Engineer: The starting design is a nanobody against WaaO, the UDP-glucose:(glucosyl) LPS alpha1,3-glucosyltransferase of Enterobacteriaceae.

The target sequence is MSAHYFNPQEMINKTIIFDERPAASVASSFHVSYGIDKNFLFGCGVSITSVLLHNNDVSFVFHVFIDAIPEADIQRLAQLAKSYRTCIQIHLVNCERLKALRRPKIGLLPCISVL

The nanobody starts as QVQLQESGGGLVAAGGSLRLSCAASGNIDHIPRMGWYRQAPGKERELVASITSGGTTNYADSVKGRFTISRDNAKNTVYLAMASLKPEDTAVYYCAAIILNIGPDDPNVKTLYRYWGQGTQVTVSS

The two are predicted to dock like this:
């Protein structure tokens, strides 16, 4: 049996991409991942901002894995991407599919490292 | 809204062949990947085969050499040719597609969304 339940493409229902990077930076970006629920969105935003402020010469793609995200928080992440000329991808994951493949609880999303 | 319409399932004797088809329609800018999954009773859904818009394929080990995935990008259609079928291939087969849409108000915004078909039964008798 393949490692099906650890494949991020199998767990993701929808991805929203805010890509504000300069075109020259795209090929050399470092990838950073967060697996959170809605209660940690503020902390996630602070962490992204801190990474950007301390690494202003580095290009990043930030991956946020979450089961549901309020529209206001989507807009805040969009504005963060514009303000810092970075890429933020929001991956909406289905915890019911995780239960069918493996048994994480809704609200306790695994942190999935993506390249 | 996007719909995936499957066809081609049925009952077949062991050693036989079937060809599944799945056509995508609706609000589609691009389809980076299409594929087939299956779920047998009491088992988890598993990937059978996938194919990118550029033609790169991936197969589960259990079907390599027996199944062939292909797609027609002009028709937004994916096919699964199944040969040398075994009773253990019995399952509901689901079409899946990743749909890329570009935001109507901002081209820097893109959405990838996974859609599933309703499933088609394949039964292989011994």
């Amino acid at each position: 049996m393949s490692a099906h339940y650890f494949n991020p493409q199998e767990m993701i229902n929808k991805t929203i991409i805010f890509d504000e990077r300069p075109a020259a930076s795209v090929a050399s970006s470092f990838h950073v991942s967060y697996g959170i629920d809605k209660n940690f969105l503020f902390g996630c935003g602070v962490s992204i901002t801190s990474v950007l402020l301390h690494n202003n010469d580095v290009s990043f793609v930030f991956h946020v894995f979450i089961d549901a995200i309020p529209e206001a928080d989507i807009q805040r992440l969009a504005q963060l991407a514009k303000s810092y000329r970075t890429c933020i991808q929001i991956h909406l994951v289905n915890c019911e599919r995780l239960k069918a493949l493996r048994r994480p609880k809704i609200g306790l999303l695994p942190c999935i490292s993506v390249l | 809204q996007v719909q995936l319409q499957e066809s081609g399932g049925g009952l077949v004797a062991a050693g036989g062949s079937l060809r599944l088809s799945c056509a995508a329609s609706g609000n589609i800018d691009h389809i980076p990947r299409m594929g087939w999954y299956r779920q047998a009773p009491g088992k988890e859904r598993e990937l059978v085969a996938s194919i990118t818009s550029g033609g790169t394929t991936n197969y589960a080990d259990s079907v390599k050499g027996r199944f062939t995935i292909s797609r027609d990008n002009a028709k937004n259609t994916v096919y699964l040719a199944m040969a040398s079928l075994k009773p253990e291939d019995t399952a509901v087969y689901y079409c899946a597609a990743i749909i890329l849409n570009i935001g109507p108000d901002d081209p820097n915004v893109k959405t990838l969304y996974r859609y599933w078909g309703q499933g088609t039964q394949v039964t292989v008798s011994s």

With residues numbered sequentially along each chain, not by an antibody scheme, how does it sit?

Analyst: Its CDR3 loop lies along a target strand running from N13 to D19. All structures and binding effects here come from computation, not measurement. Binder residues N108, K110, L112 and R114 form backbone-to-backbone hydrogen bonds with target D19, I17, T15 and N13, respectively, much like neighboring strands in a sheet. Between them, binder V109 rests on target F18, T111 on K14, and Y113 on N13 and K14. At one end, binder R114 hydrogen-bonds to the backbone of target Q9. At the other, binder D106 makes a salt bridge with target K82 while sitting near the like-charged E20.

Engineer: The first trial makes two CDR3 substitutions, N108H and L112V. Besides their backbone bonds, N108 touches and hydrogen-bonds to target E20, and L112 lies against target T15 and I17. What happens?

Analyst: Predicted binding is weaker, and the variant has no reliable placement on the target. Histidine may not reproduce asparagine's hydrogen bond, and valine has less reach than leucine, but either substitution could be responsible. The starting design remains the running best.

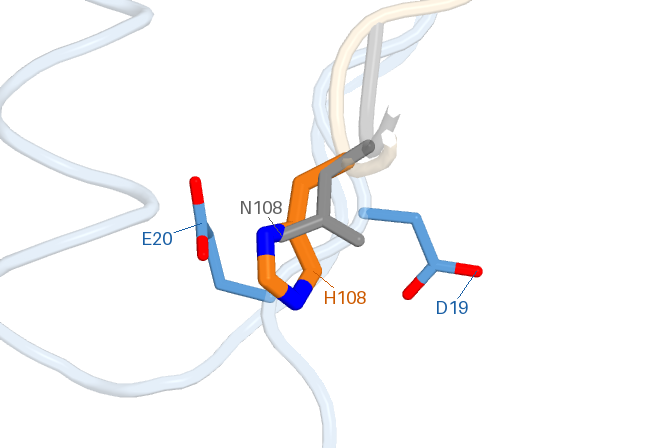
N108H beside target D19 and E20, with the old side chain in gray, the new one in orange and target residues in blue. Only one of the repeated predictions is pictured each time, with dashes for its possible hydrogen bonds; the text counts only contacts that most of the models share.

Engineer: What about G103D with K110R, both in CDR3? G103 has no consistent contact with the target, while K110 pairs with the backbone of target I17 and packs against that residue.

Analyst: Computed binding goes up, and this becomes the running best. R110 keeps both interactions with I17, D103 makes no lasting contact, and binder N108 now also packs against target D19. Arginine's broad charged group may suit this acidic end of the strand, or replacing glycine may stiffen the loop. The pair can't be separated here, and both are carried forward.

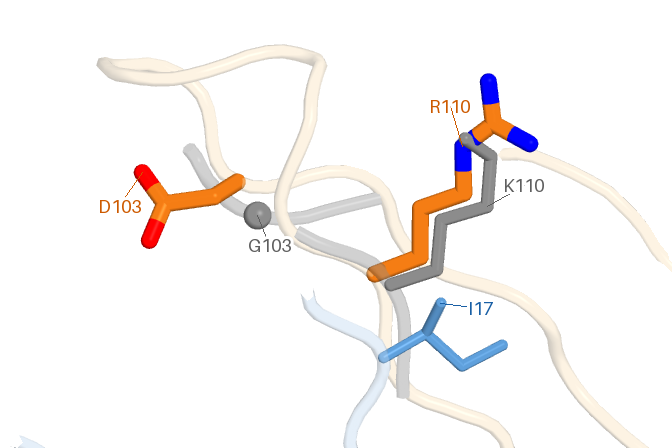
K110R and G103D, with target I17.

Engineer: The next trial combines H30Y in CDR1 with I102T in CDR3. Neither original residue touches the target consistently.

Analyst: This variant is expected to be a much weaker binder, and no trustworthy arrangement of the complex emerges. The contacts don't explain it. An effect on the nanobody's own loop shapes is possible, from either substitution.

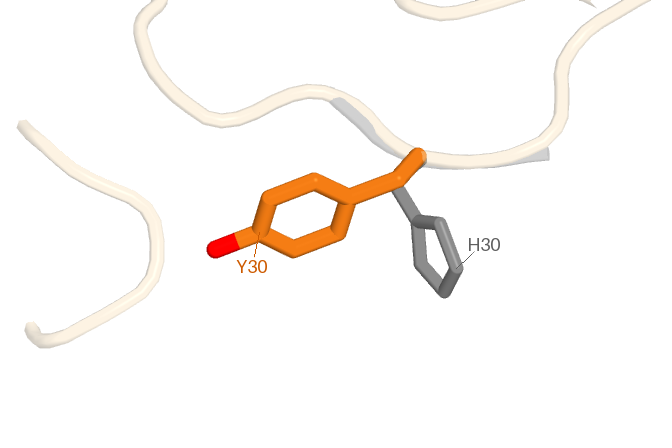
H30Y, with the variant laid onto the earlier design's pose and no target residue close enough to draw.

Engineer: How does M34P with D106N fare? M34, in CDR1, only grazes target L115. D106 has the salt bridge to target K82 and lies near E20.

Analyst: Computed binding goes down sharply, and the binding position becomes uncertain. Asparagine would relieve any repulsion from E20 but give up the charge pairing with K82. Proline, which lacks a backbone NH, could also disturb the nanobody's fold. Either might account for the drop.

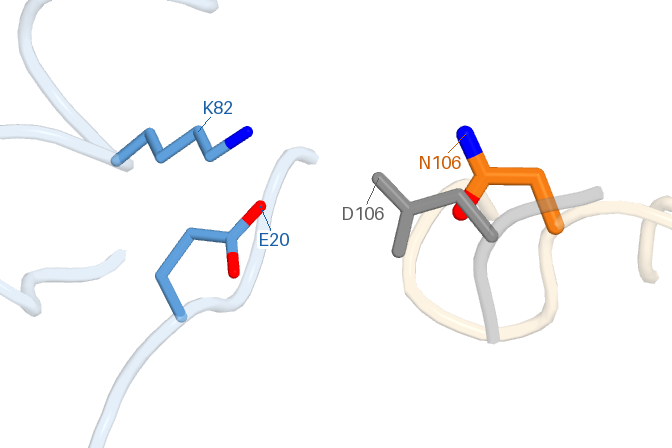
D106N, with target E20 and K82.

Engineer: Take N108Y with Y113W. N108 hydrogen-bonds to the target's D19 backbone and to E20, packing against both. In the running best, Y113 leans on target K14.

Analyst: The pair is far inferior by the score, with no dependable model of the complex. Both substitutions add bulk along the paired strand. Tyrosine may fit poorly where a small amide sits between acidic residues, though this trial can't single it out.

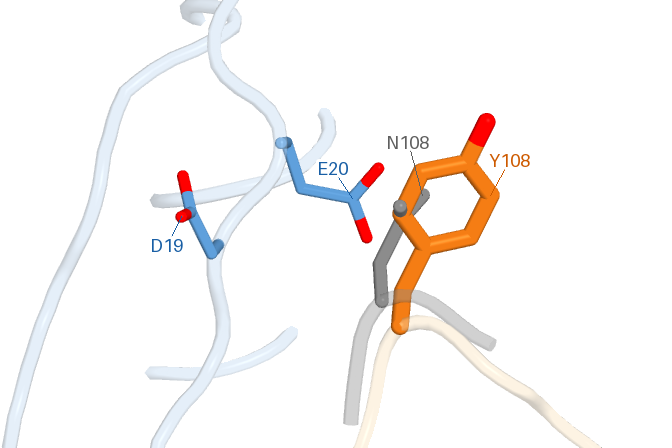
N108Y, with target D19 and E20.

Engineer: And I102T alone? That isoleucine has no stable contact with the target.

Analyst: Predicted binding is much weaker, and the nanobody again finds no convincing position. So I102T is enough to cause a large loss without H30Y, whose own effect stays unknown. My inference is that the hydrophobic isoleucine supports the shape of CDR3 in a way the smaller, polar threonine can't.

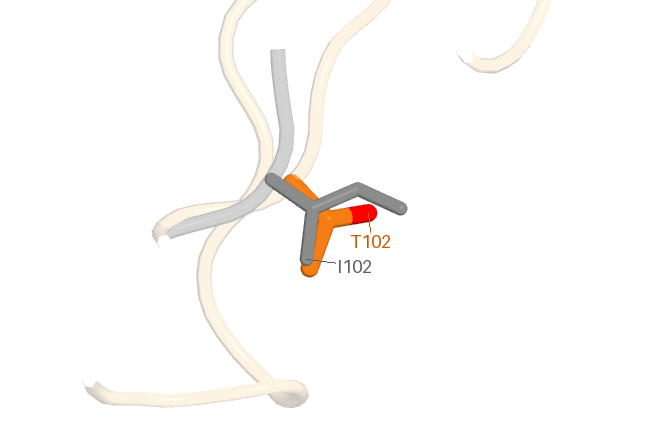
I102T, with no target residue near enough to be drawn.

Engineer: Now D106K with T111S. D106 pairs with target K82, close to E20, and T111 packs against target I16 in the running best.

Analyst: Computed binding goes down a long way, leaving no reliable pose to inspect. Lysine might suit E20, but it would put a positive charge by K82. Serine lacks threonine's methyl group and its strong preference for strands. Both explanations are plausible, and neither is isolated.

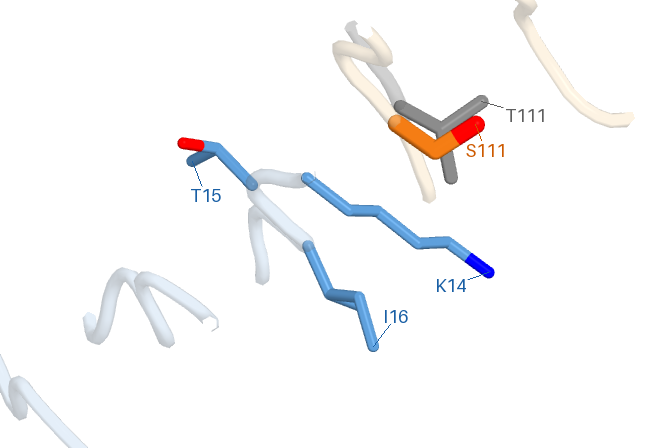
T111S, with target K14, T15 and I16.

Engineer: What if T111A is paired with Y113W? The threonine rests on target I16 and the tyrosine on target K14.

Analyst: That is expected to be a weaker binder than the running best. A111 only brushes target K14, T15 and I16, while W113 still packs on K14. The nanobody shifts, and its I98 loses contact with target L115. Alanine may be too small to fill threonine's place, though tryptophan could also drive the shift.

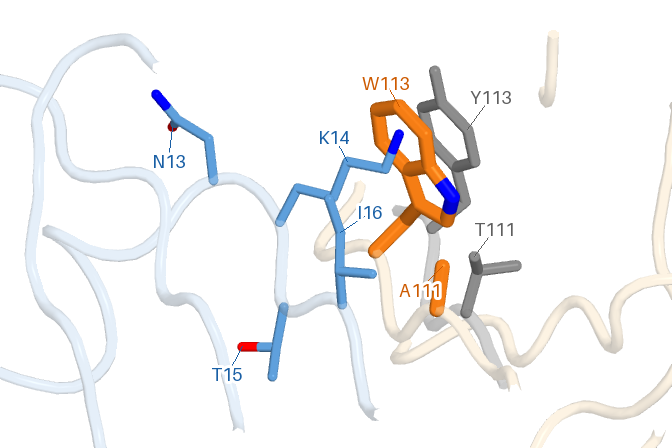
T111A and Y113W, with target N13, K14, T15 and I16.

Engineer: Then Y113E by itself, replacing the ring that lies against target K14?

Analyst: Predicted binding is much stronger, and Y113E joins G103D and K110R in the running best. E113 still packs against K14, so that contact needs no aromatic ring. A negative side chain beside a positive lysine probably improves the electrostatics. No salt bridge appears between them, however, so the contacts alone don't explain the size of the gain.

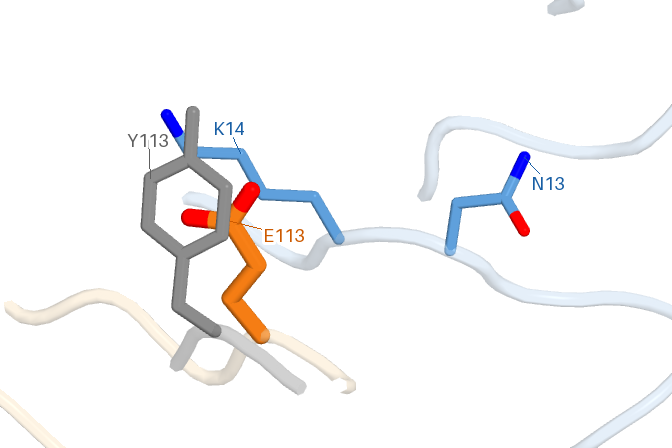
Y113E, with target N13 and K14.

Engineer: The next trial is R110V. In the current running best, R110 has its backbone bond and packing with target I17, plus a salt bridge to target D19.

Analyst: Computed binding goes down steeply, and the complex can't be modelled with confidence. Valine generally suits strands and might seem a natural neighbor for isoleucine, but it is short and uncharged. Losing the attraction to D19 is a likely cause.

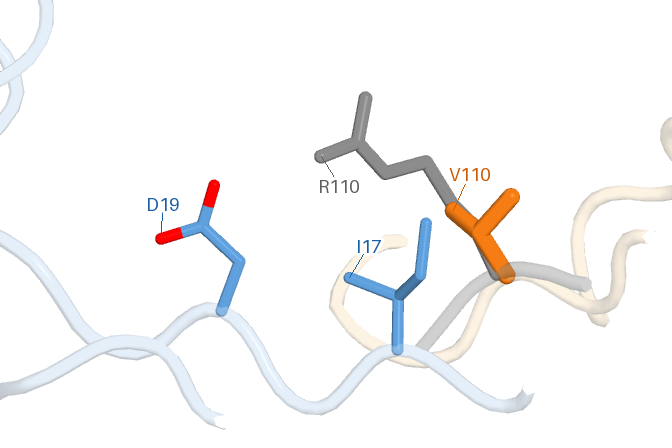
R110V, with target I17 and D19.

Engineer: How about D106G with N108D? D106 bridges to target K82 near E20, and N108 packs and hydrogen-bonds with target D19 and E20.

Analyst: By the score this is far inferior, and its placement is unresolved. Glycine removes the side chain that pairs with K82 and may loosen the loop. Aspartate at 108 keeps asparagine's shape but trades a hydrogen-bond donor for a negative charge beside acidic residues. Their shares of the loss are unknown.

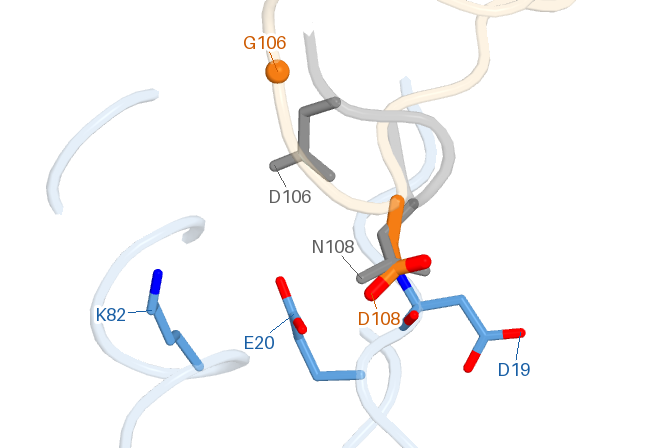
N108D and D106G, with target D19, E20 and K82.

Engineer: What does R110N do? It puts a neutral, polar residue where arginine contacts target I17 and forms the salt bridge with D19.

Analyst: Predicted binding is far weaker. N110 keeps the backbone bond and the packing with I17, but the salt bridge is gone. Together with valine, this suggests that the position needs a long, positive side chain able to reach D19, and that polarity alone is not enough.

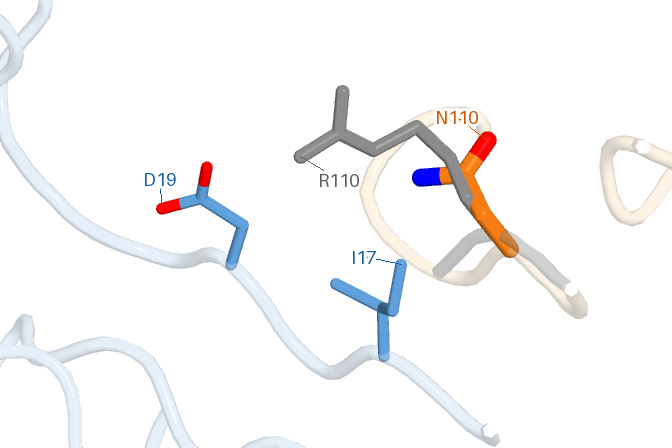
R110N, with target I17 and D19.

Engineer: N108Q lengthens the side chain by one methylene. The asparagine bonds to the target's D19 backbone and to E20, and nestles against both.

Analyst: The glutamine variant is expected to be a much weaker binder. Q108 retains the backbone bond to D19 but loses the hydrogen bond to E20 and the packing on both residues. Since the amide is the same, the position seems sensitive to how far that group extends.

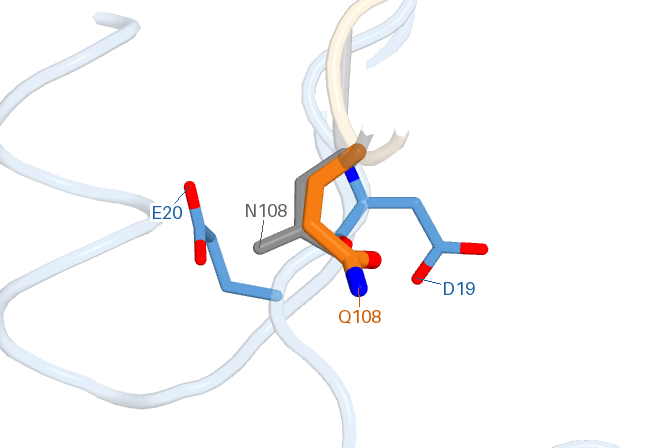
N108Q, with target D19 and E20.

Engineer: And N108Y on its own, replacing the same asparagine and its contacts with target D19 and E20?

Analyst: Computed binding goes down heavily. Y108 packs against E20, but the hydrogen bond to it disappears, as do the backbone bond and packing with D19. The ring probably pushes this end of the loop out of alignment. It could therefore explain the earlier loss with Y113W, although that trial starts from a different design.

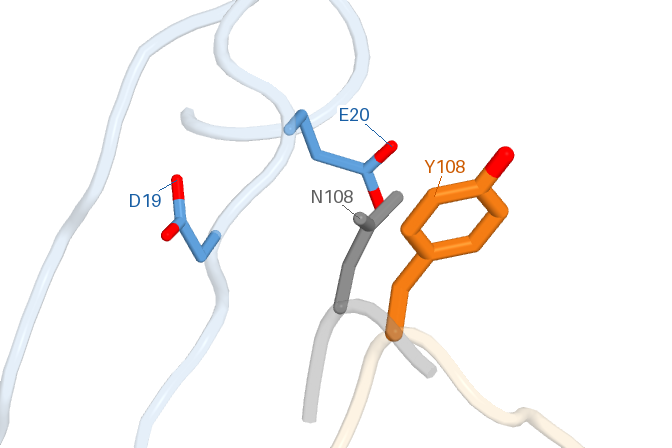
N108Y as a single substitution, with target D19 and E20.

Engineer: What comes of V109R? The valine sits against target F18.

Analyst: It is inferior to the running best by the score. R109 packs on target I16 as well as F18, but binder D106 loses its salt bridge with target K82. The long, positive side chain may disturb that nearby pairing, so the added packing brings no net gain.

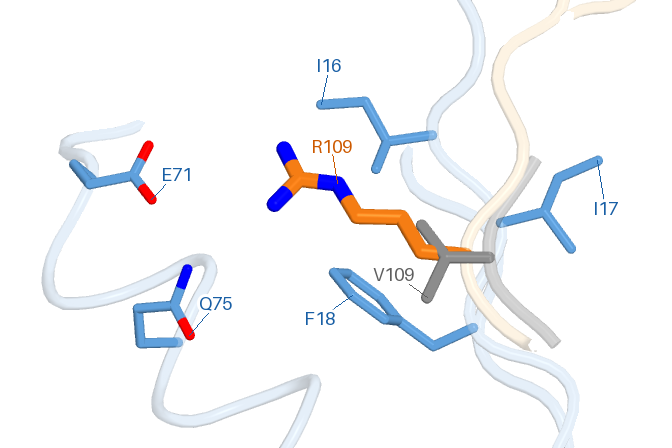
V109R, with target I16, I17, F18, E71 and Q75.

Engineer: Consider D103N, which removes the charge from a residue with no regular target contact.

Analyst: Predicted binding is essentially unchanged, so the running best keeps D103. N103 also makes no steady contact, though the pose moves and binder L112 regains its packing on target T15. The negative charge at 103 appears dispensable.

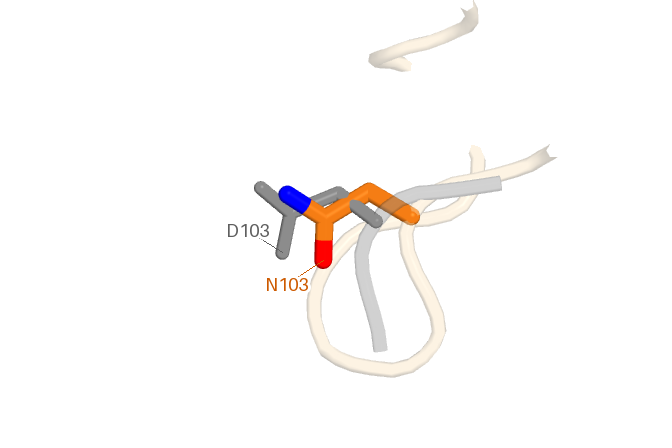
D103N, with no target residue within drawing range.

Engineer: Which design comes out best overall?

Analyst: The one carrying G103D, K110R and Y113E. It is expected to be a much stronger binder than the start, though its predicted interface is only moderately confident.

Its sequence is QVQLQESGGGLVAAGGSLRLSCAASGNIDHIPRMGWYRQAPGKERELVASITSGGTTNYADSVKGRFTISRDNAKNTVYLAMASLKPEDTAVYYCAAIILNIDPDDPNVRTLERYWGQGTQVTVSS

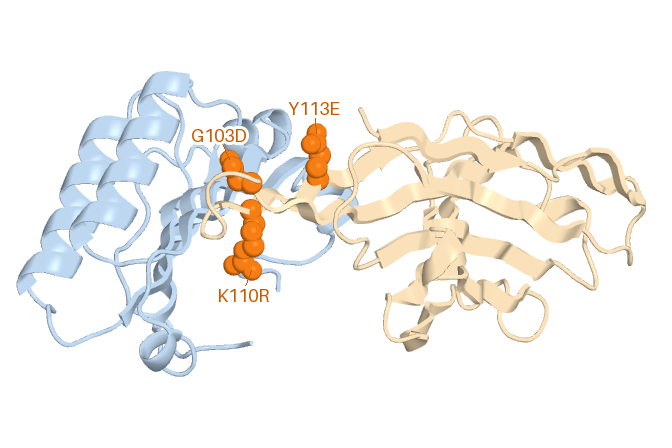
The whole final complex, with the target in pale blue, the binder in pale orange and side chains that differ from the start as orange spheres.

Engineer: So what does this target want from a binder?

Analyst: The predictions favor a CDR3 that pairs with the target strand through the backbones of binder positions 108, 110, 112 and 114, with side chains matched to the charges along it. That means glutamate at 113 beside target K14, a long, positive arginine at 110 reaching target D19, and a compact asparagine at 108 hydrogen-bonding to target E20. They also favor a small hydrophobic valine at 109 against target F18, and keeping I102, perhaps for loop support. Keeping D106 for target K82, T111 for target K14 and I16, and L112 looks prudent, but those positions change only in paired substitutions.

The predictions argue against longer or bulkier residues at 108, short neutral ones at 110, arginine at 109 and threonine at 102, even though position 102 makes no steady contact with the target.